The target was the Hpt domain-containing protein from Enterobacterales.

Target sequence: MSDPSFFQRFYVALEAYLQQAETEVRNGNLSAACKIAHKMLGLCQLFGTAEQTALCEQAENSQSLPNLRMILGDLRKMLTDNKSDRQ

Starting nanobody, numbered sequentially along the chain: EVQLVESGGGLVQPGGSLRLSCAASGYTVSDWWHGWYRQAPGKGREFVAAIDPDGGTRYADSVKGRFTISRDNSKNTVYLQMNSLRAEDTAVYYCAALDLDGDGRIYWGQGTQVTVSS

Folding the sequences together gives this model.
């Protein structure tokens, strides 16, 4: 059975990395943001949805800050929606 | 050296049960995130179950109520109890581990074959 505390811990961890990646994008640090996206990808590959995983793959492979900012925005919107949905 | 070794797979009839083991070395299982995944021939790897460091669990909808992930910290081992097995559960089952606070690398075992057939 799915445990609500597992979903809570997953989203707390993913949110913390997303915030770090957003900070690196604001500071102009593309390489650092992509490395954080790699950690997010690992978490999503094991425990996230296919959509979350696909966005993390796109983020890790981003070649520009504007594109990465857009992808991180999509991830943030998805995390906000998923806090009320335990899927 | 981090190592994961699965065991417990085999041939079983529909409705039967199996218990898979994932023996870990090189780290403490209670400190890491673990999951079980499966891959049927010609398909991608599919999530089955997960357990976090605090003992929280998550299951794919297709296995809820039939499969249970657990761990025994004294044996440094993660388990998957599979009950009410069906033909569609036939796959190679892989144990995976993640140290989220580390470099984000996923460690995989070699896999163990589960075959459910009459």
């Amino acid at each position: 059975m799915s445990d609500p505390s597992f979903f809570q811990r997953f989203y707390v961890a993913l949110e913390a990395y997303l915030q770090q990646a957003e900070t690196e994008v604001r500071n102009g640090n593309l390489s650092a943001a992509c490395k954080i996206a790699h950690k997010m990808l690992g978490l999503c590959q094991l425990f996230g949805t296919a959509e979350q995983t696909a966005l993390c793959e796109q983020a890790e492979n981003s070649q520009s800050l504007p594109n990465l900012r857009m992808i991180l925005g999509d991830l943030r919107k998805m995390l906000t929606d998923n806090k009320s949905d335990r899927q | 050296e981090v190592q994961l070794v699965e065991s417990g797979g085999g041939l079983v009839q529909p409705g039967g049960s199996l218990r898979l083991s994932c023996a870990a070395s090189g780290y403490t299982v209670s400190d890491w995130w673990h999951g079980w995944y499966r891959q049927a021939p010609g398909k991608g790897r599919e999530f089955v179950a997960a357990i976090d460091p605090d003992g929280g669990t998550r299951y794919a909808d297709s296995v809820k109520g039939r499969f249970t992930i657990s761990r025994d910290n004294s044996k440094n081992t993660v388990y998957l109890q599979m009950n009410s097995l069906r033909a569609e559960d036939t796959a190679v089952y892989y144990c995976a581990a993640l140290d989220l606070d580390g470099d984000g690398r996923i460690y995989w075992g070699q896999g163990t074959q589960v075959t459910v057939s009459s």

Every structure and every binding outcome below was computed, by scoring interfaces that a model had generated, and none was measured in a laboratory.

The first design carried a single edit, G56V, in CDR2. Curator note: with G56V in place, the binder was predicted to bind the target worse, so the parent sequence stayed as it was. Gly56 had only grazed the target's Asp3, Ser5 and Phe6. The model found no reliable position for Val56, so its new contacts are unknown. The likeliest reason is size: a branched side chain needs room that glycine does not, and this loop may not have offered it.

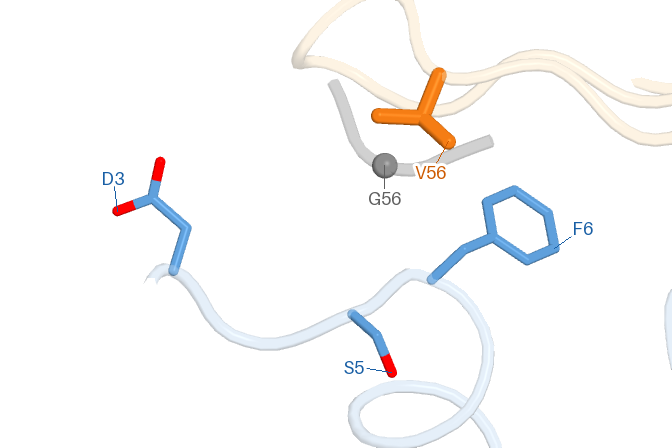
Close-up of G56V beside the target's Asp3, Ser5 and Phe6, with the old side chain in gray, the new one in orange and the target's residues in blue. In every panel, a dashed line is a polar contact in that particular model; the text counts only contacts that most of the models share.

The next design made the edit D103E in CDR3. Bottom line on D103E: predicted binding was about the same, and the parent sequence was kept. Asp103 had lain at the edge of the interface, lightly touching the target's His38 and Lys39, and Glu103 did just the same. Both side chains are acidic and differ only in length, which probably explains the small effect. Nearby, the binder's Ala96 came to pack on Leu46 and its Leu98 on Gly42, without a predicted gain.

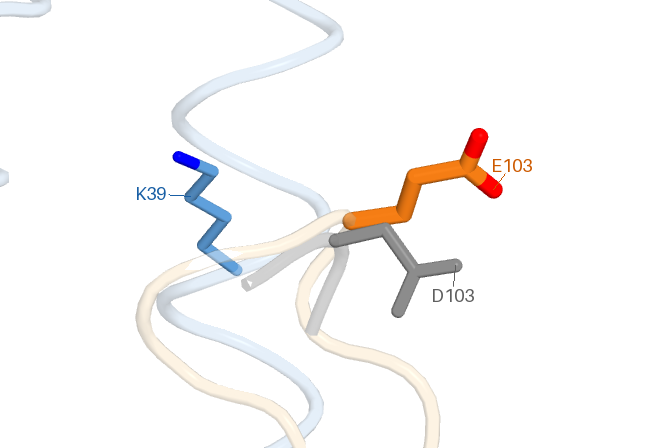
Close-up of D103E beside the target's Lys39.

Two edits came together in the following design, Y59F + G102A. Model output for the pair: impaired binding to the target, by a plain margin, and no change to the parent sequence. In CDR2, Tyr59 had packed on the target's Met1 while its backbone hydrogen-bonded to Ser2. In CDR3, the backbone of Gly102 had hydrogen-bonded to Lys39. Neither new residue was placed with confidence. Because both hydrogen bonds came from the backbone, neither edit removed a bonding group directly; a shift in the loops is a possible cause, but the two edits cannot be separated.

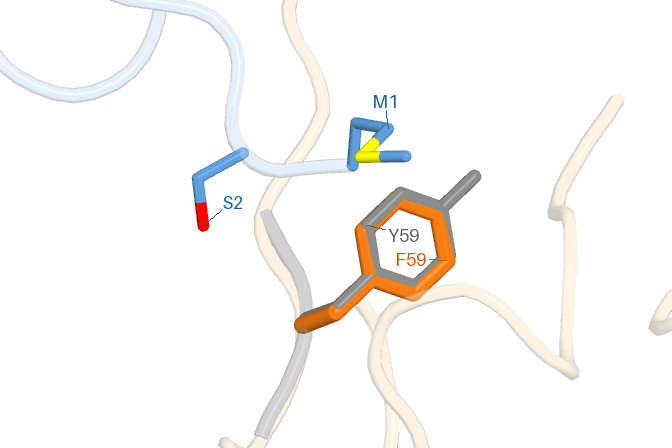
Close-up of Y59F, laid onto the earlier design's pose, beside the target's Met1 and Ser2.

Next came A50I + T57I + G102S, with two edits in CDR2 and one in CDR3. The short version: likely much worse binding, with the parent sequence retained. Ala50 had packed on the target's Phe6 and Phe47, Thr57 had paired backbone to backbone with Asp3, and Gly102 had held its backbone hydrogen bond to Lys39. None of the three replacements settled into a dependable position. All are larger than the residues they replaced or, for Ile57, less polar, and crowding beside the two phenylalanines is a reasonable suspicion. The design does not show which edit did the damage.

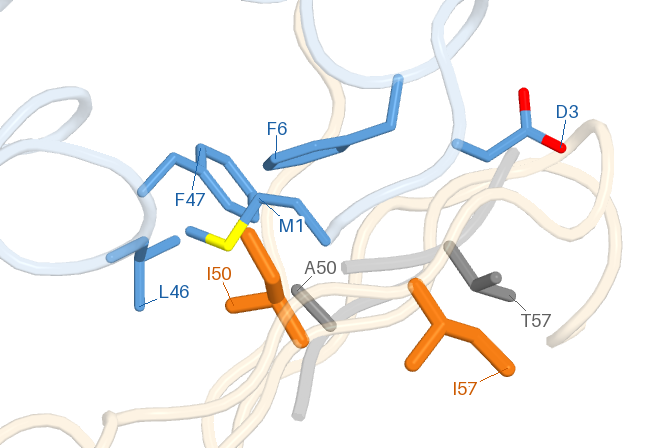
Close-up of A50I and T57I beside the target's Met1, Asp3, Phe6, Leu46 and Phe47.

The next design combined G102Y + I106S, both in CDR3. Per the model, the pair probably lowered affinity for the target, and the parent sequence stood. Gly102 had again supplied its backbone hydrogen bond to Lys39, while Ile106 had packed on the target's Gly42, Gln45 and Leu46. The model could not place either new side chain reliably. Serine is smaller and more polar than isoleucine, so a loss of greasy packing against Leu46 probably contributed, though the bulky Tyr102 may have done as much.

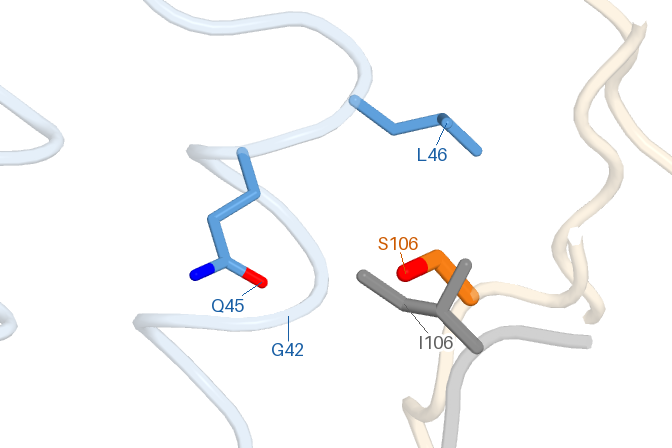
Close-up of I106S beside the target's Gly42, Gln45 and Leu46.

Three CDR2 edits followed in one design, G56D + R58I + Y59V. Curator note: with these in place, the binder was predicted to bind the target far worse, and the parent sequence was unchanged. Arg58 had been the busiest of the three, packing on the target's Phe6 and Phe7 while its side chain hydrogen-bonded to the backbone of Phe47. Gly56 had made only light contact, and Tyr59 had covered Met1. No trustworthy position emerged for any replacement. Isoleucine cannot form arginine's side-chain hydrogen bond, which offers a plausible part of the explanation, but the three effects remain entangled.

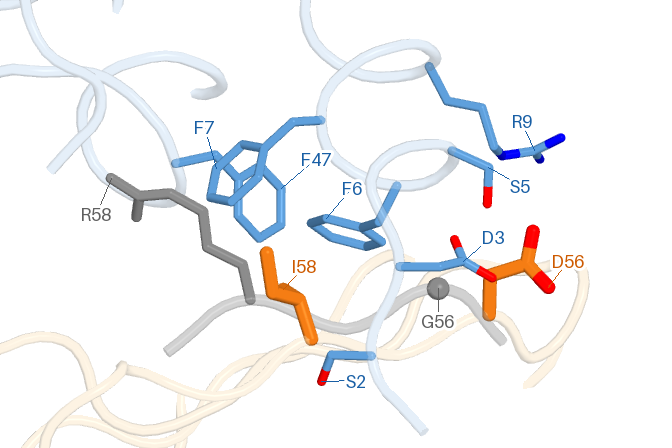
Close-up of R58I and G56D beside the target's Ser2, Asp3, Ser5, Phe6, Phe7, Arg9 and Phe47.

The next design returned to a single edit, A96S, at the start of CDR3. Bottom line on A96S: poorer binding was predicted, and the parent sequence was kept. Ala96 had only brushed the target's Leu46, and Ser96 had no dependable modelled position. The two side chains are close in size, so the added hydroxyl is the main difference. A polar group facing an apolar leucine probably explains the loss.

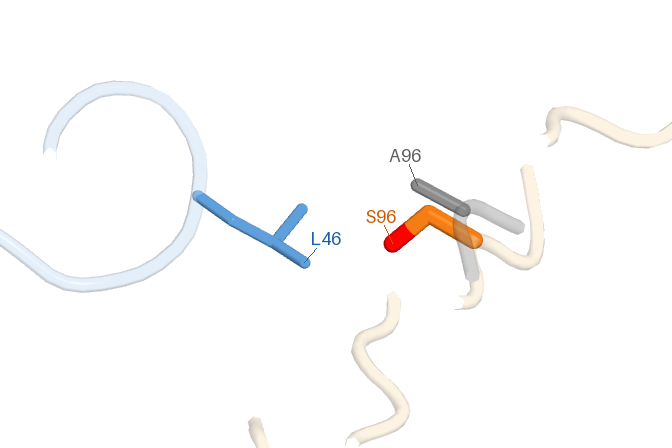
Close-up of A96S beside the target's Leu46.

The following design carried D54G, in CDR2. Model output for D54G: improved binding to the target, by a plain margin, so this edit was carried forward into the parent sequence. The result is instructive because Asp54 had packed on the target's Arg9 and formed a salt bridge with it, whereas Gly54 scarcely met that residue. In CDR3, Ala96 now packed on Leu46, and Leu98 took up Gly42 while giving up Leu46. These contacts do not fully account for the gain. Perhaps holding a charged side chain at the interface had cost more than its salt bridge returned.

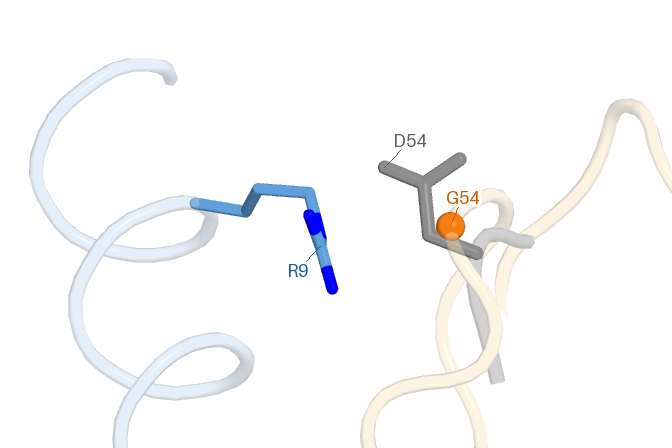
Close-up of D54G beside the target's Arg9.

With Gly54 now in the parent sequence, the next design added T57E + D101Y. The short version: likely much worse binding, and neither edit was kept. Thr57 had used its side chain to hydrogen-bond to the backbone of the target's Met1, and its own backbone to pair with Asp3. Asp101, in CDR3, had merely grazed Tyr17. Neither new residue was confidently placed. Glutamate puts a negative charge near the acidic Asp3, so repulsion may have played a part, although the large Tyr101 could also be responsible.

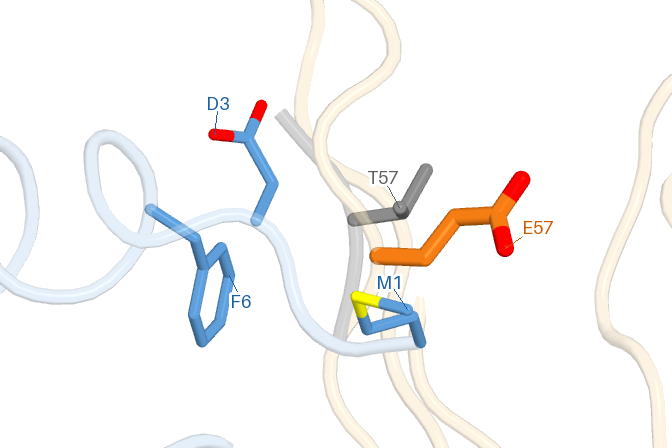
Close-up of T57E beside the target's Met1, Asp3 and Phe6.

The next design brought together G56V + Y59M + D103E. Per the model, the trio probably boosted affinity for the target by a large margin, and all three edits entered the parent sequence. Val56 packed on the target's Ser5, Phe6 and Arg9, where Gly56 had made only light contact. Met59 no longer held Met1 steadily, and Glu103 still did little more than graze His38 and Lys39. Elsewhere, Trp33 added Ala13 to its packing, and the backbone of Leu100 hydrogen-bonded to Lys39 rather than Tyr17. The hydrogen bonds of Thr57 to Asp3 and of Arg58 to Phe47 were lost. Apolar packing by Val56 is a likely contributor, yet G56V alone had been predicted to hurt when Asp54 was present. Its value therefore appears to depend on its surroundings, and the credit belongs to the combination.

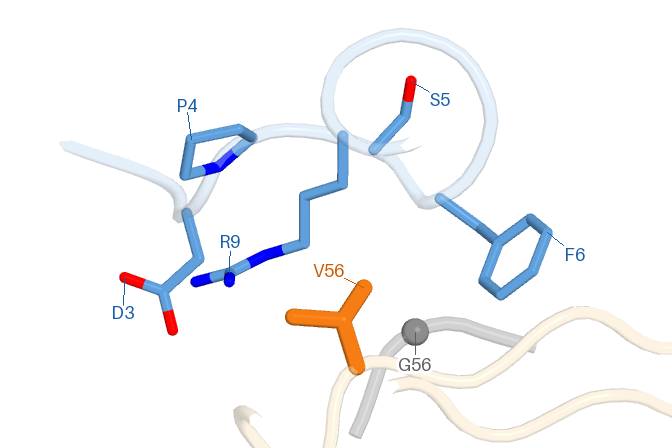
Close-up of G56V beside the target's Asp3, Pro4, Ser5, Phe6 and Arg9.

Against this new parent sequence, the next design made I51N + V56T + L100P. Curator note: with the three edits in place, the binder was predicted to bind the target far worse, and the parent sequence did not change. Asn51 touched Phe6 as lightly as Ile51 had. Thr56 kept Ser5 and Phe6 but exchanged Arg9 for Asp3. Leu100 had packed on Tyr17, Lys39 and Leu43; Pro100 kept only a backbone hydrogen bond, now to Tyr17. The lost packing at position 100 is the most visible change and may explain much of the drop, but no single edit was isolated.

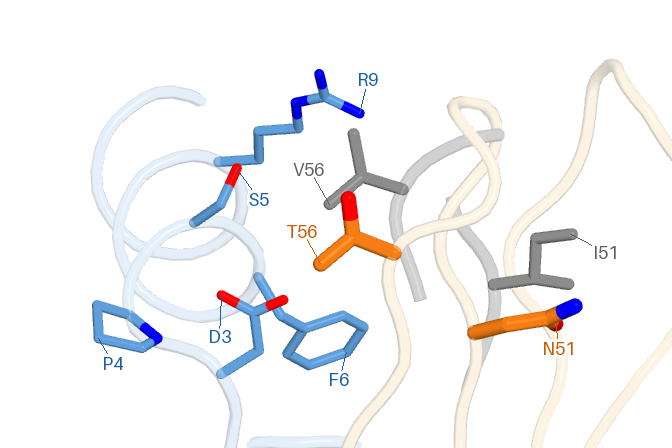
Close-up of V56T and I51N beside the target's Asp3, Pro4, Ser5, Phe6 and Arg9.

The next design held A50Y + T57M + L100M. Bottom line on this set: much poorer binding was predicted, and none of it was retained. Ala50 had packed on the target's Phe6 and Phe47, Thr57 now touched Phe6 only lightly, and Leu100 had covered Tyr17, Lys39 and Leu43. All three replacements lacked a reliable position. Tyrosine is far larger than alanine, so crowding at position 50 is a fair inference, with the other two edits still under suspicion.

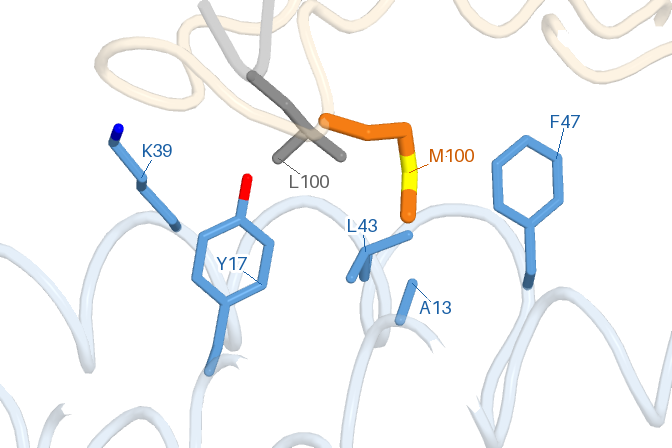
Close-up of L100M, laid onto the earlier design's pose, beside the target's Ala13, Tyr17, Lys39, Leu43 and Phe47.

A single edit in CDR1, W33I, made the next design. Model output for W33I: strongly impaired binding to the target, leaving the parent sequence in place. Trp33 had packed on six target residues: Phe6, Arg9, Phe10, Ala13, Leu43 and Phe47. Ile33 could not be placed with confidence. Isoleucine is apolar too, so greasiness alone was evidently not enough; it lacks tryptophan's broad aromatic surface, which probably explains the large loss.

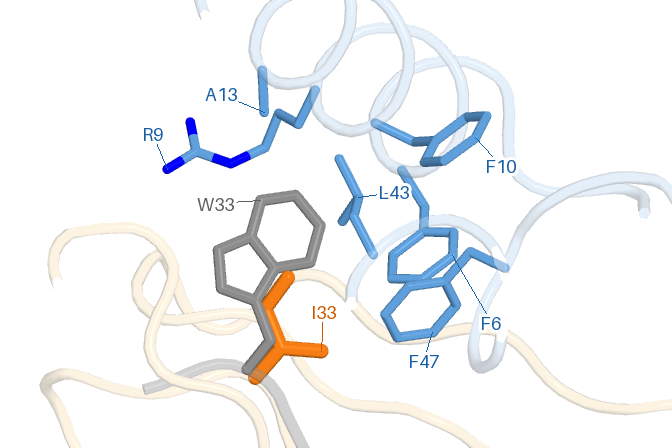
Close-up of W33I beside the target's Phe6, Arg9, Phe10, Ala13, Leu43 and Phe47.

The next design combined D52S + T57P in CDR2 with G104N in CDR3. The short version: likely much worse binding, and no change to the parent sequence. Asp52 had packed on Phe6 and Arg9 and formed a salt bridge with Arg9. Thr57 and Gly104 had made only light contacts, the latter with His38, Lys39 and Gly42. The model was unsure where any replacement sat. Serine is smaller than aspartate and carries no charge, so weaker contact with Arg9 is one possible reason, but proline's rigidity and the added bulk at position 104 are others.

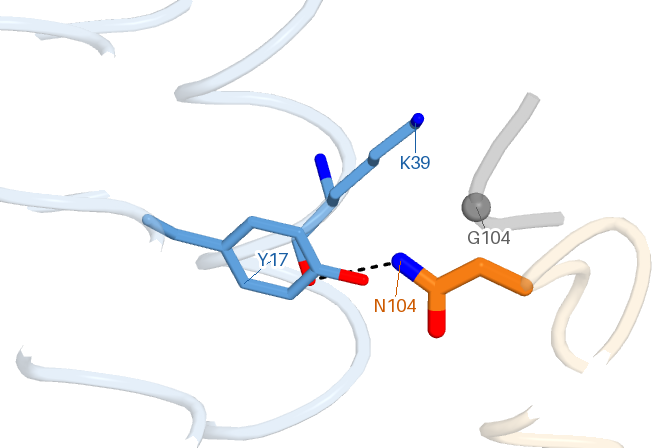
Close-up of G104N beside the target's Tyr17 and Lys39.

The next design changed one CDR2 residue, V56S. Per the model, V56S probably lowered affinity for the target by a large margin, and valine stayed in the parent sequence. Ser56 still packed on Ser5 and Phe6 but lost Arg9, and Trp33 gave up Ala13. A new backbone hydrogen bond from Leu100 to Tyr17 did not compensate. Serine is smaller and more polar than valine, which probably weakened the apolar packing. Here the effect belongs to position 56 alone.

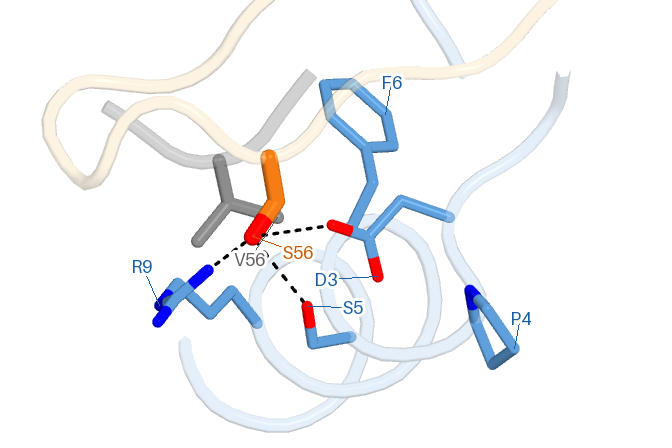
Close-up of V56S beside the target's Asp3, Pro4, Ser5, Phe6 and Arg9.

D101R, in CDR3, was the only edit in the next design. Curator note: with D101R in place, the binder was predicted to bind the target about the same, and the parent sequence was kept. Asp101 had barely met Lys39, and Arg101 did no more. Reversing the charge might have been expected to matter beside a lysine, but a side chain so far out on the edge probably has little influence. The binder's framework Phe47 also gained packing on the target's Phe47, with no clear benefit.

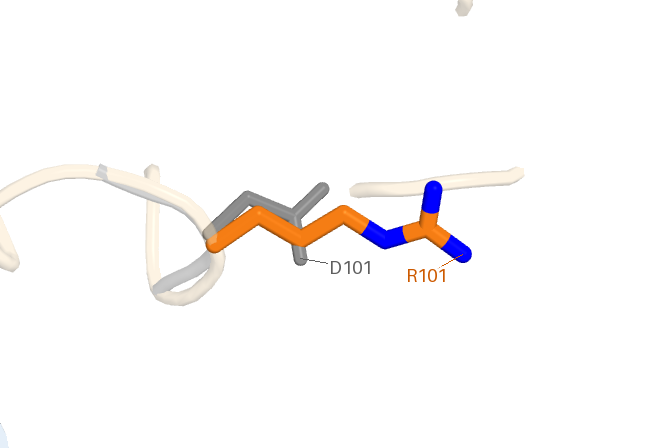
Close-up of D101R, with no target residue close enough to be drawn.

The next design paired G54Q + V56S, both in CDR2. Bottom line on the pair: much poorer binding was predicted, and the parent sequence stood. On paper the contacts looked richer. Gln54 packed on Arg9, while Ser56 hydrogen-bonded to Asp3 and Arg9 and packed on Asp3, Ser5 and Phe6. Trp33, however, again lost Ala13. V56S had already brought a large predicted loss by itself, so the absence of valine's apolar side chain probably accounts for much of this one. What Gln54 contributed remains unclear.

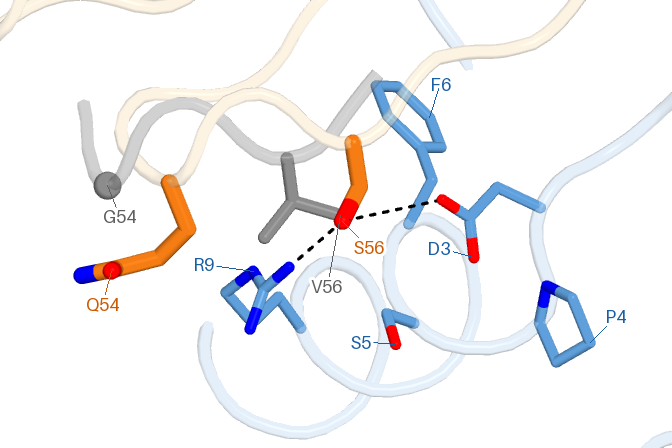
Close-up of V56S and G54Q beside the target's Asp3, Pro4, Ser5, Phe6 and Arg9.

Three edits made up the next design, I51P + L98F + G102S. Model output for the trio: strongly impaired binding to the target, with nothing carried forward. Ile51 had touched Phe6 lightly, Leu98 had packed on Gly42 and Leu43, and Gly102 had hydrogen-bonded to Lys39 through its backbone. None of the new residues had a well-defined position. Phenylalanine is bulkier than leucine and may not have fitted against Gly42 and Leu43, but the proline or the serine could equally have disturbed its loop.

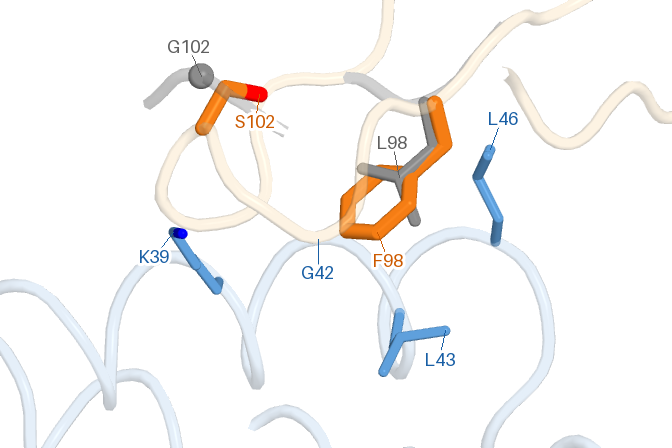
Close-up of L98F and G102S, laid onto the earlier design's pose, beside the target's Lys39, Gly42, Leu43 and Leu46.

The next design joined D52I in CDR2 to E103N in CDR3. The short version: likely better binding, by a plain margin, and both edits entered the parent sequence. Ile52 gave up the salt bridge with Arg9 yet still packed on Phe6 and Arg9. Asn103 grazed His38 and Lys39 much as Glu103 had. Around them, the backbone of Pro53 hydrogen-bonded to Arg9, Arg58 regained its side-chain bond to the backbone of Phe47, and the backbone of Leu100 turned from Lys39 back to Tyr17. Val56 lost its packing on Arg9, and Leu98 its packing on Gly42. An apolar side chain probably suits Phe6 and the carbon chain of Arg9, though the gain belongs to the pair.

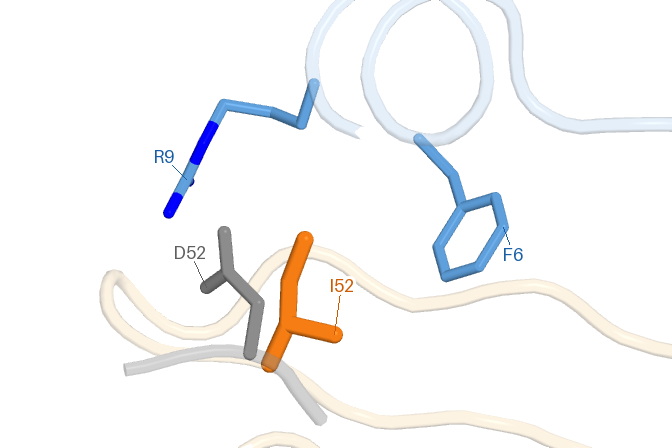
Close-up of D52I beside the target's Phe6 and Arg9.

That last design was the best overall, with predicted binding far better than the starting nanobody's. It differed by D52I + D54G + G56V + Y59M + D103N.

Sequence of the best design: EVQLVESGGGLVQPGGSLRLSCAASGYTVSDWWHGWYRQAPGKGREFVAAIIPGGVTRMADSVKGRFTISRDNSKNTVYLQMNSLRAEDTAVYYCAALDLDGNGRIYWGQGTQVTVSS

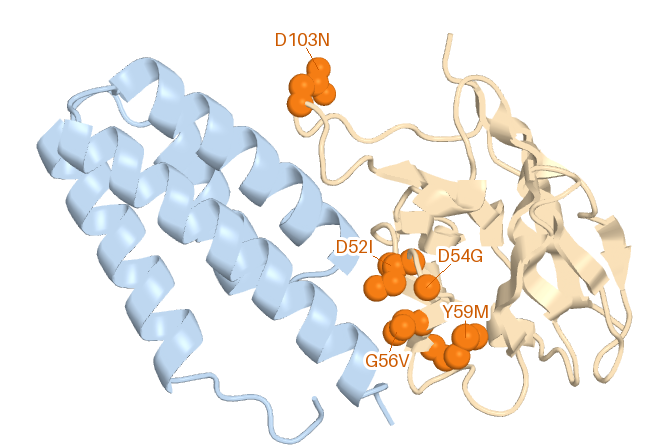
The whole complex of the best design, with the target in pale blue, the binder in pale orange and the side chains that differ from the starting nanobody as orange spheres.

Taken together, the predictions favor a binder that lays an apolar, closely fitted surface over the target's helices. Trp33 is the clearest anchor. It needs a large aromatic side chain to cover Phe6, Arg9, Phe10, Ala13, Leu43 and Phe47, and isoleucine was a poor substitute. Around it, position 50 seems to want something as small as alanine, since both designs with a bulkier residue there fared far worse, though always alongside other edits. Position 56 favors valine over serine once position 54 is glycine; valine beside Asp54 was predicted to hurt. Position 52 appears to accept isoleucine, and position 58 is best left as arginine, which can both pack on Phe6 and Phe7 and reach the backbone of Phe47.

In CDR3, the predictions favor alanine at 96, leucine at 98 and 100, and isoleucine at 106, facing a patch that includes Leu43 and Leu46. Only the alanine was tested alone, against serine. Gly102 is also best kept, as every design that replaced it did worse, but each carried another edit. The same caution applies to Thr57. Positions 101 and 103 lie at the edge and tolerated D101R and D103E with little predicted effect, so they offer little leverage.

The main things to avoid are polar replacements in the apolar patch, bulk where the fit is tight, and reliance on salt bridges with Arg9. Removing Asp54 was predicted to help, and the later loss of Asp52's salt bridge accompanied another gain. Contacts should also be judged by kind rather than number: Ser56 with Gln54 made new ones, and the prediction was still much poorer.